# Mutating a minibinder against a DUF1902 protein

The target is a DUF1902 domain-containing protein from Hyphomicrobiales.

Target sequence: MDTITISAVAFEEEGVWVVQGIEYDICTHAKDPASVPTAFMRAIAENACITQHLGREPLQGIKPAPARFKALFDEAVTQVKPVRDGLGLPHLPIAAMDIRLAEHA

Starting binder: NKKKKKKEEREKEIKKDIKFFTKLLKRAEKPLKKMEGMKSRLGEFAREHVIKRIKQFIQLQKELIEKYKKELEELEKQ

In silico complex, binder last:
Amino acid sequence: MDTITISAVAFEEEGVWVVQGIEYDICTHAKDPASVPTAFMRAIAENACITQHLGREPLQGIKPAPARFKALFDEAVTQVKPVRDGLGLPHLPIAAMDIRLAEHA
Amino acid sequence: NKKKKKKEEREKEIKKDIKFFTKLLKRAEKPLKKMEGMKSRLGEFAREHVIKRIKQFIQLQKELIEKYKKELEELEKQ
Repeated sequence: MDTITISAVAFEEEGVWVVQGIEYDICTHAKDPASVPTAFMRAIAENACITQHLGREPLQGIKPAPARFKALFDEAVTQVKPVRDGLGLPHLPIAAMDIRLAEHA
Repeated sequence: NKKKKKKEEREKEIKKDIKFFTKLLKRAEKPLKKMEGMKSRLGEFAREHVIKRIKQFIQLQKELIEKYKKELEELEKQ
């Protein structure tokens, strides 16, 4: 069974935490850093649902983020623990999740 | 009969999907408007990219809603 790794970098813009996926170019937001993992997992599930309703495999056709975000992710040092609560990501065999908070100063 | 029951089940499913994607669309519109007014500390390219992706996400939701509304209209004519 093929597993996938999902990474994201989050950065704060005027009181909103923007969350940007790396392997999948999925963008969402969170109210604070503690909410980032849940917001990202929800966005992944929503995008998987949308792609399935378009007749594709979950997340099929979503390209990686632009290299600039990968660079921001690579430089980020603050990791946020992933959340595997009851959100349910059926059909998505996630082996690893790496969510980081970027410092903007 | 089976044909009537199948139609009713599909109509319920479509109405549920329309409601789901309508809620999702509304959740995305508020932060989009906020981000369009913000200065980006990551630079103009990063802000423009995030806004573009959220708009594309909204557009896909709109297309699904329209697809399902048309399907529902066709079912109701039967």

All structures and binding outcomes here are computer predictions, not measurements.

## Trial 1

The binder's first helix takes two mutations: proline 31 to aspartate and lysine 34 to valine. These positions rest against target strand residues His29 and Val16, respectively.

Predicted binding is improved, and this design becomes the parent. Asp31 hydrogen-bonds to target His29, while Val34 touches both target residues. A polar partner for histidine and a compact hydrophobic neighbour for valine may both help.

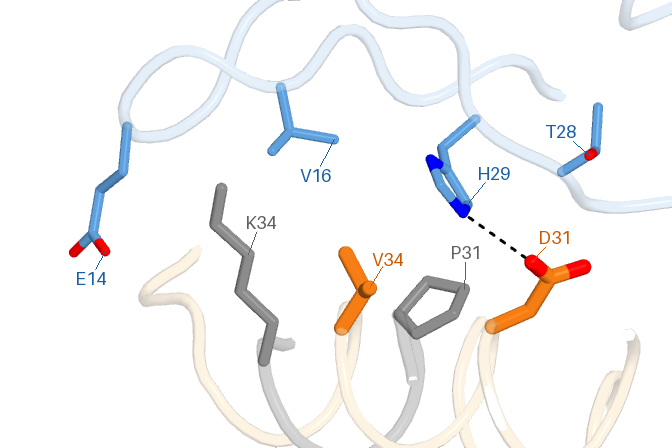
Proline 31 to aspartate and lysine 34 to valine near target Val16 and His29, with old side chains gray, new ones orange and target residues blue. Only one of the repeated predictions is pictured each time, with dashes for its possible hydrogen bonds; only those that persist from model to model count as bonds in the text.

## Trial 2

The mutations are arginine 27 to isoleucine, aspartate 31 to tyrosine, valine 34 to glutamate and leucine 64 to methionine. The originals contact target Glu46, His29, Val16 and the helical Ile50/His53/Leu54 patch, respectively.

Predicted affinity decreases sharply. No reliable binding pose emerges, so the cause cannot be traced.

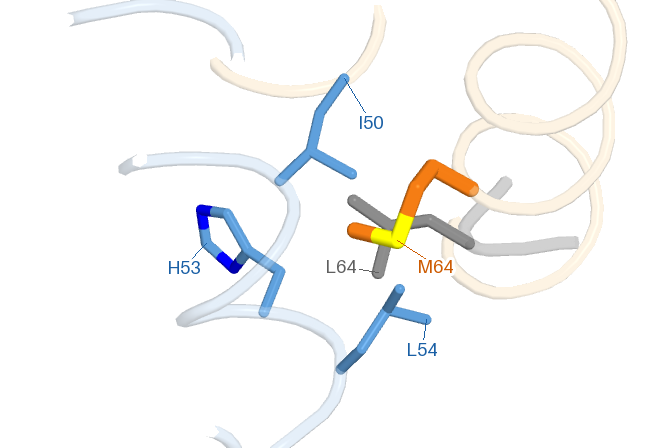
Leucine 64 to methionine beside target Ile50, His53 and Leu54.

## Trial 3

Aspartate 17, grazing target His53, changes to leucine. In the binder's second helix, arginine 53, salt-bridged to target Asp25, changes to lysine.

Predicted binding is reduced. Leu17 packs against target His53. Lys53 keeps the salt bridge but loses arginine's hydrogen bond to the Asp25 backbone, suggesting that charge alone is insufficient.

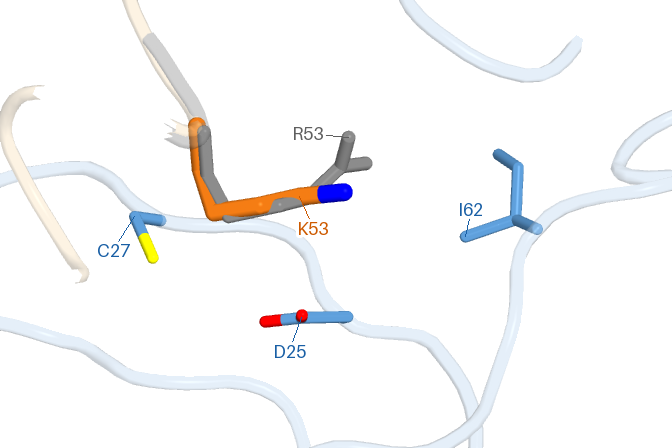
Arginine 53 to lysine near target Asp25 and Cys27.

## Trial 4

This trial changes aspartate 17 to glutamate, phenylalanine 20 to tryptophan, valine 34 to isoleucine and lysine 39 to glutamate. Val34 sits against target Val16 and His29; the others only brush the target.

The set is predicted to be damaging. Glu17 and Trp20 gain packing, but Ile34 loses target Val16. Glu39, despite a backbone hydrogen bond to target Glu14, probably repels its charge.

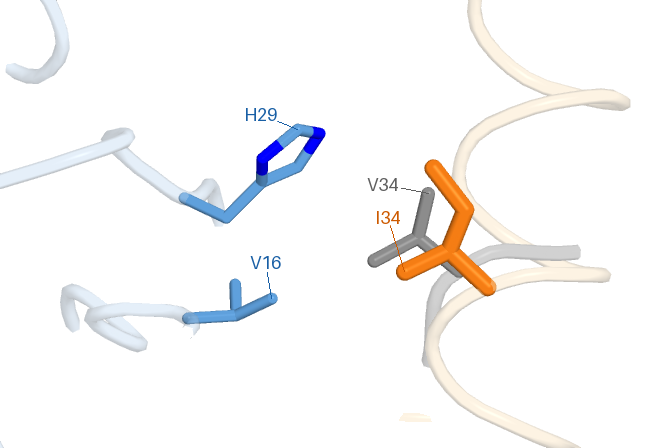
Valine 34 to isoleucine beside target Val16 and His29.

## Trial 5

The binder's loop changes lysine 39 to arginine and arginine 41 to proline, alongside leucine 60 to aspartate and glutamate 76 to lysine. Arg41's backbone hydrogen-bonds to target Glu13, and Leu60 touches target Ile50 and Leu54.

Predicted affinity decreases. Arg39 gains a backbone bond to target Glu14, Asp60 loses Ile50, and Lys76 stays clear. Proline, lacking a backbone NH, drops the Glu13 bond, a plausible cost.

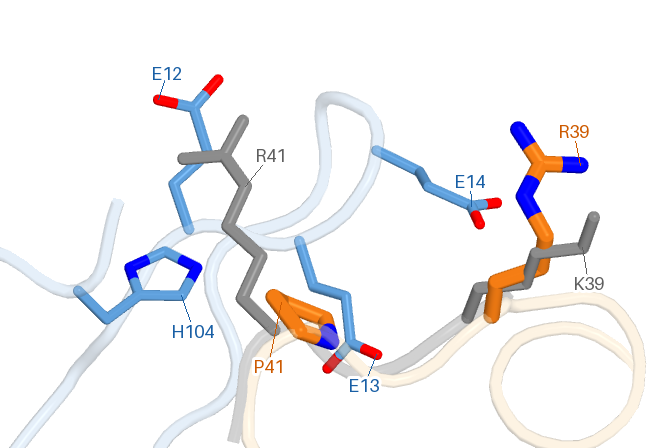
Arginine 41 to proline and lysine 39 to arginine near target Glu13 and Glu14.

## Trial 6

Aspartate 17 changes to asparagine and phenylalanine 21 to tyrosine. Phe21 lies against target Cys49, Ile50 and His53.

Predicted binding is greatly reduced. Asn17 still only skims the target, while Tyr21 hydrogen-bonds to target His53 and the Cys49 backbone. Those bonds may not repay the cost of stripping water from the hydroxyl.

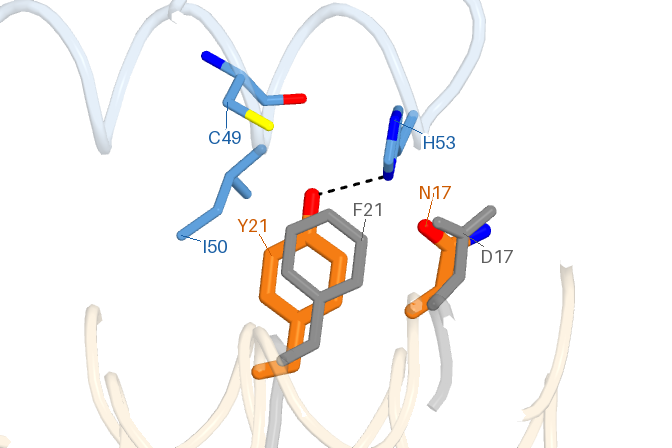
Phenylalanine 21 to tyrosine and aspartate 17 to asparagine beside target Cys49, Ile50 and His53.

## Trial 7

Leucine 24, against target Glu46, changes to phenylalanine, and alanine 46, against target Phe69, to valine.

Predicted affinity increases, making this the parent. Phe24 also reaches target Ile50, and Val46 adds target Phe11 and Arg68. Both larger side chains probably fill spare space, and binder Asp31 gains a hydrogen bond to target Thr28.

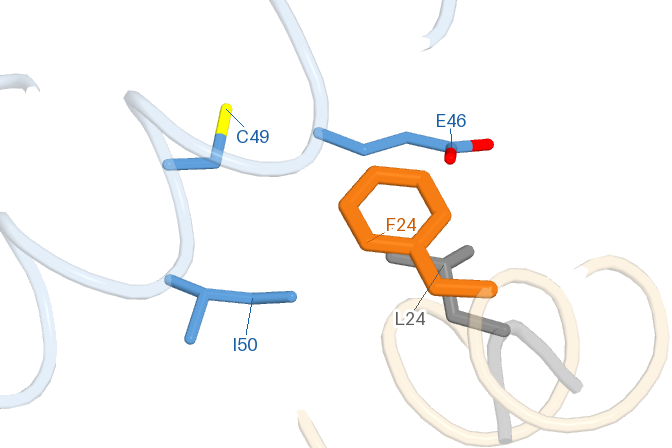
Leucine 24 to phenylalanine near target Glu46, Cys49 and Ile50.

## Trial 8

Valine 50, on target Val18 and Cys27, changes to phenylalanine. Arginine 53, paired with target Asp25, changes to histidine.

The pair is predicted to be severely damaging. Phe50 adds target Gln20 and Phe69, but the salt bridge disappears, as does binder Asp31's bond to target Thr28. The large ring may crowd the interface.

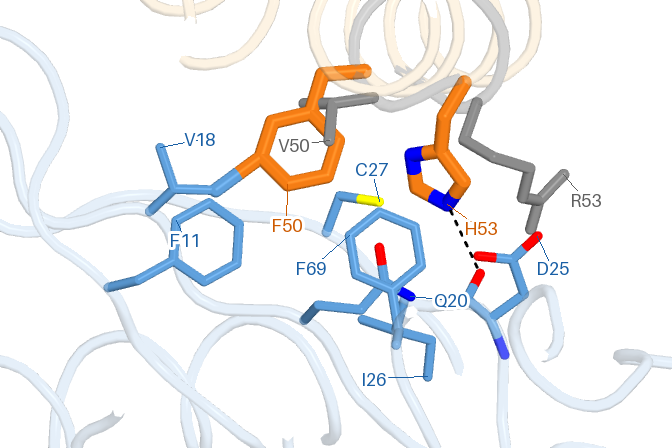
Valine 50 to phenylalanine and arginine 53 to histidine around target Val18, Asp25 and Cys27.

## Trial 9

Phenylalanine 21 to tyrosine returns, now with arginine 41 to tyrosine. Phe21 covers target Cys49, Ile50 and His53; Arg41 contacts target Glu13 and His104.

Predicted affinity decreases steeply. Tyr21 again hydrogen-bonds to target His53, and Tyr41 loses the backbone bond to Glu13. Two large drops cast suspicion on Tyr21, though neither isolates it.

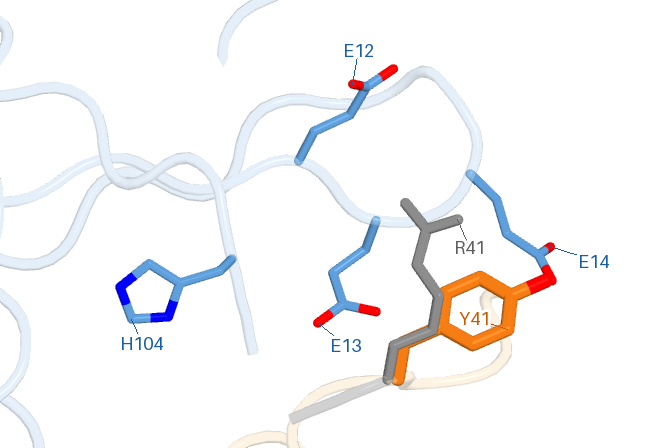
Arginine 41 to tyrosine near target Glu13, Glu14 and His104.

## Trial 10

Valine 50 changes to glutamate and isoleucine 54 to valine. Both touch target Cys27, and Val50 also meets Val18.

Predicted binding is much reduced. Val54 barely reaches the target. Glu50 puts a charge against hydrophobic target Phe11 and Val18, near acidic Glu13, which is probably costly.

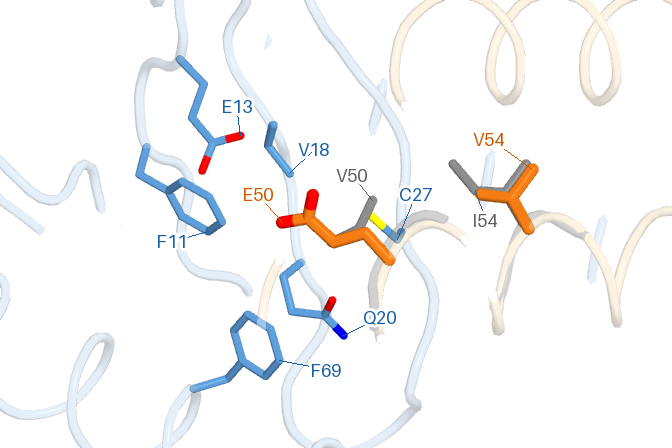
Valine 50 to glutamate and isoleucine 54 to valine near target Glu13, Val18 and Cys27.

## Trial 11

Arginine 27, salt-bridged to target Glu46 but near Arg42, changes to tyrosine. Phenylalanine 45, on target Pro66 and Arg68, changes to valine.

Heavy damage to binding is predicted. Tyr27 touches only target Arg42, and Val45 only Arg68. Losing the salt bridge and ring packing seems to outweigh any relief from repulsion.

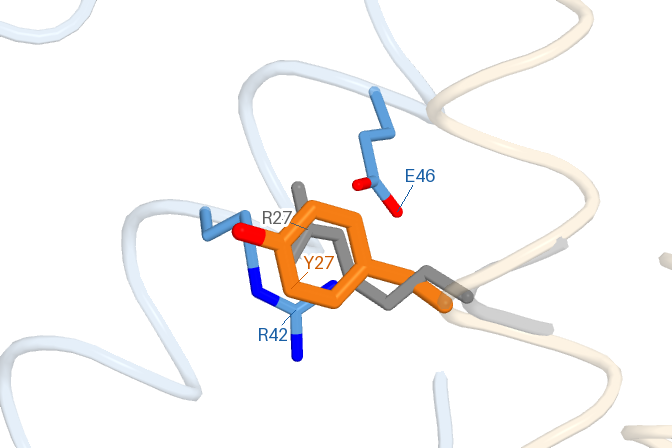
Arginine 27 to tyrosine between target Arg42 and Glu46.

## Trial 12

Phenylalanine 24 changes to asparagine and arginine 27 to lysine. Both contact target Glu46, and Phe24 also covers Ile50.

Predicted affinity decreases. Each replacement merely grazes target Glu46, suggesting that this helix rewards a broad hydrophobic face and arginine's reach.

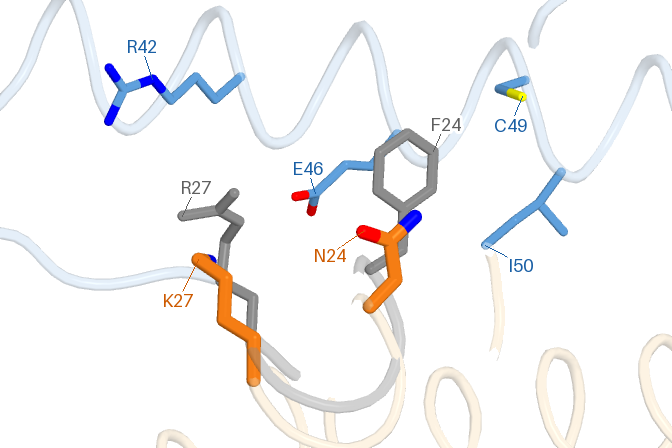
Arginine 27 to lysine and phenylalanine 24 to asparagine near target Glu46 and Ile50.

## Trial 13

Valine 34, against target Val16 and His29, changes to alanine. Arginine 53, bonded to target Asp25, changes to tyrosine.

Predicted binding is strongly reduced. Ala34 loses target Val16. Tyr53 hydrogen-bonds to target Asn47 but gives up both polar links to Asp25, probably a poor exchange.

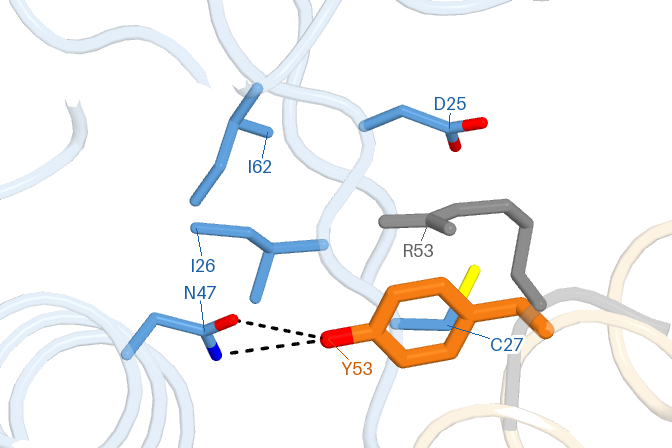
Arginine 53 to tyrosine near target Asp25, Cys27 and Asn47.

## Trial 14

Aspartate 17, skimming target His53, changes to serine. Phenylalanine 57, spanning target Glu46, Asn47 and Ile50, changes to glycine.

This is predicted to be highly damaging. Ser17 remains peripheral, while Gly57 makes no lasting contact. Glycine likely leaves a cavity and may loosen the binder's helix.

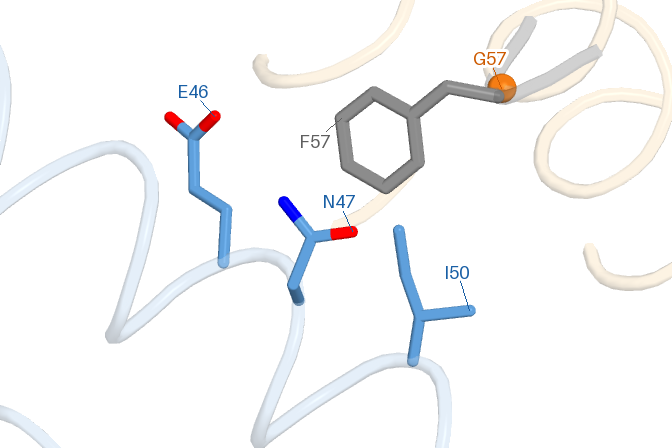
Phenylalanine 57 to glycine beside target Glu46, Asn47 and Ile50.

## Trial 15

The mutations are aspartate 17 to tryptophan, methionine 35 to phenylalanine, isoleucine 54 to threonine and leucine 60 to aspartate. The originals respectively graze target His53, cover Val18/Thr28/His29, touch Cys27 and meet Ile50/Leu54.

The combination is predicted to be advantageous and becomes the parent. Trp17 packs against target His53, Phe35 keeps methionine's partners, and Thr54 and Asp60 largely withdraw. Binder Arg53 swaps its salt bridge for a hydrogen bond to target Asn47, retaining the Asp25 backbone bond. The new rings may offset the losses, though no mutation earns individual credit.

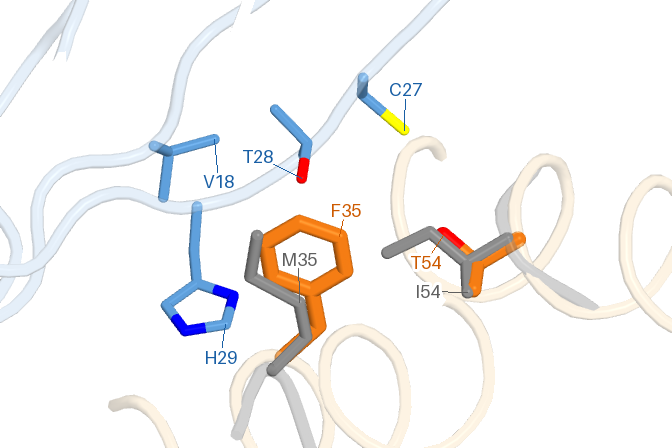
Methionine 35 to phenylalanine and isoleucine 54 to threonine near target Val18, Cys27, Thr28 and His29.

## Trial 16

Phenylalanine 24, now on target Glu46 and Cys49, changes to arginine. Leucine 64, on target Ile50, His53 and Leu54, changes to tyrosine.

Predicted affinity decreases markedly. Arg24 forms a salt bridge with target Glu46 but leaves Cys49, and Tyr64 loses His53. Hydrophobic fit seems to matter more here than another charge pair.

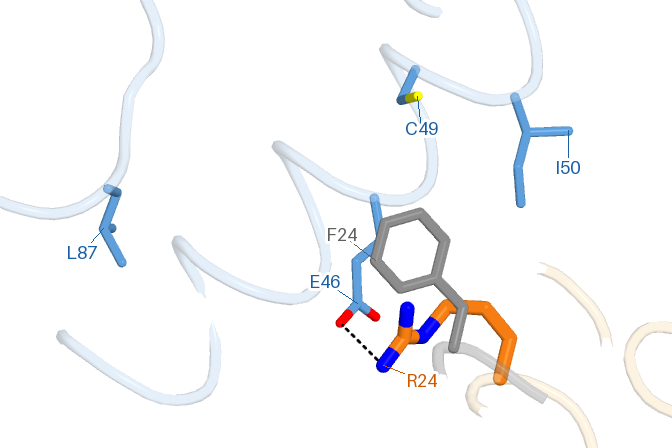
Phenylalanine 24 to arginine near target Glu46, Cys49 and Ile50.

## Trial 17

This trial changes serine 40 to leucine, valine 50 to isoleucine, phenylalanine 57 to leucine and leucine 64 to glutamate. Ser40 brushes target Glu13, Val50 touches Cys27, and the other two share Ile50.

Predicted binding is reduced. Binder Ile50 gains target Phe69, but Leu40 and Leu57 lose contact and Glu64 only skims target His53. Weaker packing along the target helix is a likely cause.

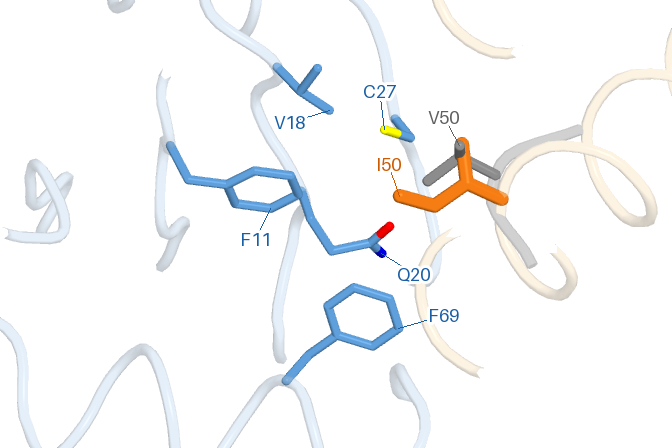
Valine 50 to isoleucine near target Cys27 and Phe69.

## Trial 18

The mutations are phenylalanine 21 to lysine, aspartate 31 to tyrosine, leucine 64 to tyrosine and lysine 67 to leucine. Phe21 and Leu64 cover target Ile50 and His53, Lys67 grazes His53, and Asp31 hydrogen-bonds to Thr28 and His29.

Predicted affinity decreases dramatically, and the pose shifts. Lys21 and Tyr64 bond to target Glu46, Tyr31 packs without hydrogen-bonding, and Leu67 makes no contact. Disturbing two anchoring regions together probably explains the shift.

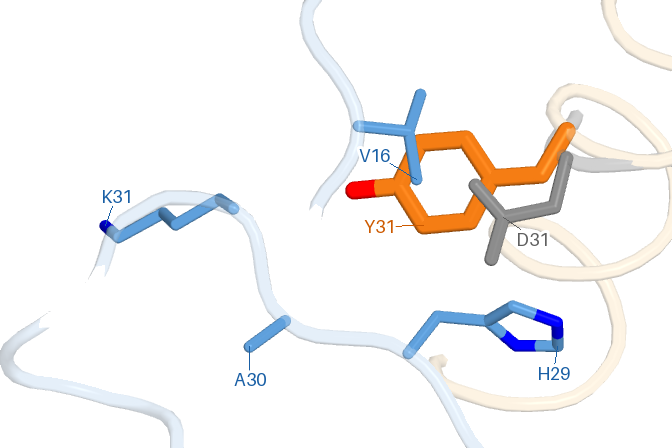
Aspartate 31 to tyrosine near target Val16 and His29, with the parent overlaid on the new pose.

## The resulting binder

The best design comes from trial 15 and also carries the mutations of trials 1 and 7. Its predicted binding is greatly improved over the start, with a confidently modelled interface.

Final sequence: NKKKKKKEEREKEIKKWIKFFTKFLKRAEKDLKVFEGMKSRLGEFVREHVIKRTKQFIQDQKELIEKYKKELEELEKQ

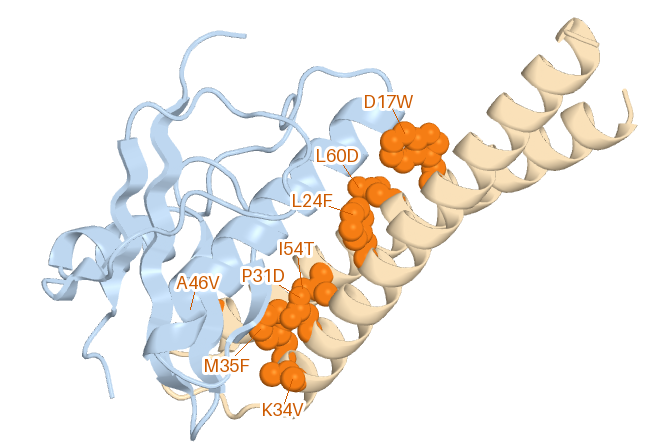
The final complex, with the target pale blue, the binder pale orange and mutated side chains as orange spheres.

## What this target wants

Since mutations always come in groups, individual preferences remain inferences. Along the target's Glu46-to-Leu54 helix, the predictions favor hydrophobic cover from binder Phe21, Phe24, Phe57 and Leu64, with Trp17 at the edge and Arg27 pairing with target Glu46.

On the target's strands, they favor binder Asp31 hydrogen-bonding to Thr28 and His29, flanked by Val34 and Phe35. Compact valines suit binder positions 46 and 50, and Phe45 covers target Pro66 and Arg68. Binder Arg41 and Arg53 hold target Glu13 and Asp25 through hydrogen bonds involving backbone atoms.

The predictions argue against tyrosine at binder positions 21, 31 or 64, charges at 21, 24, 50 or 64, shrinking the contacting phenylalanines, and replacing arginine 27, 41 or 53.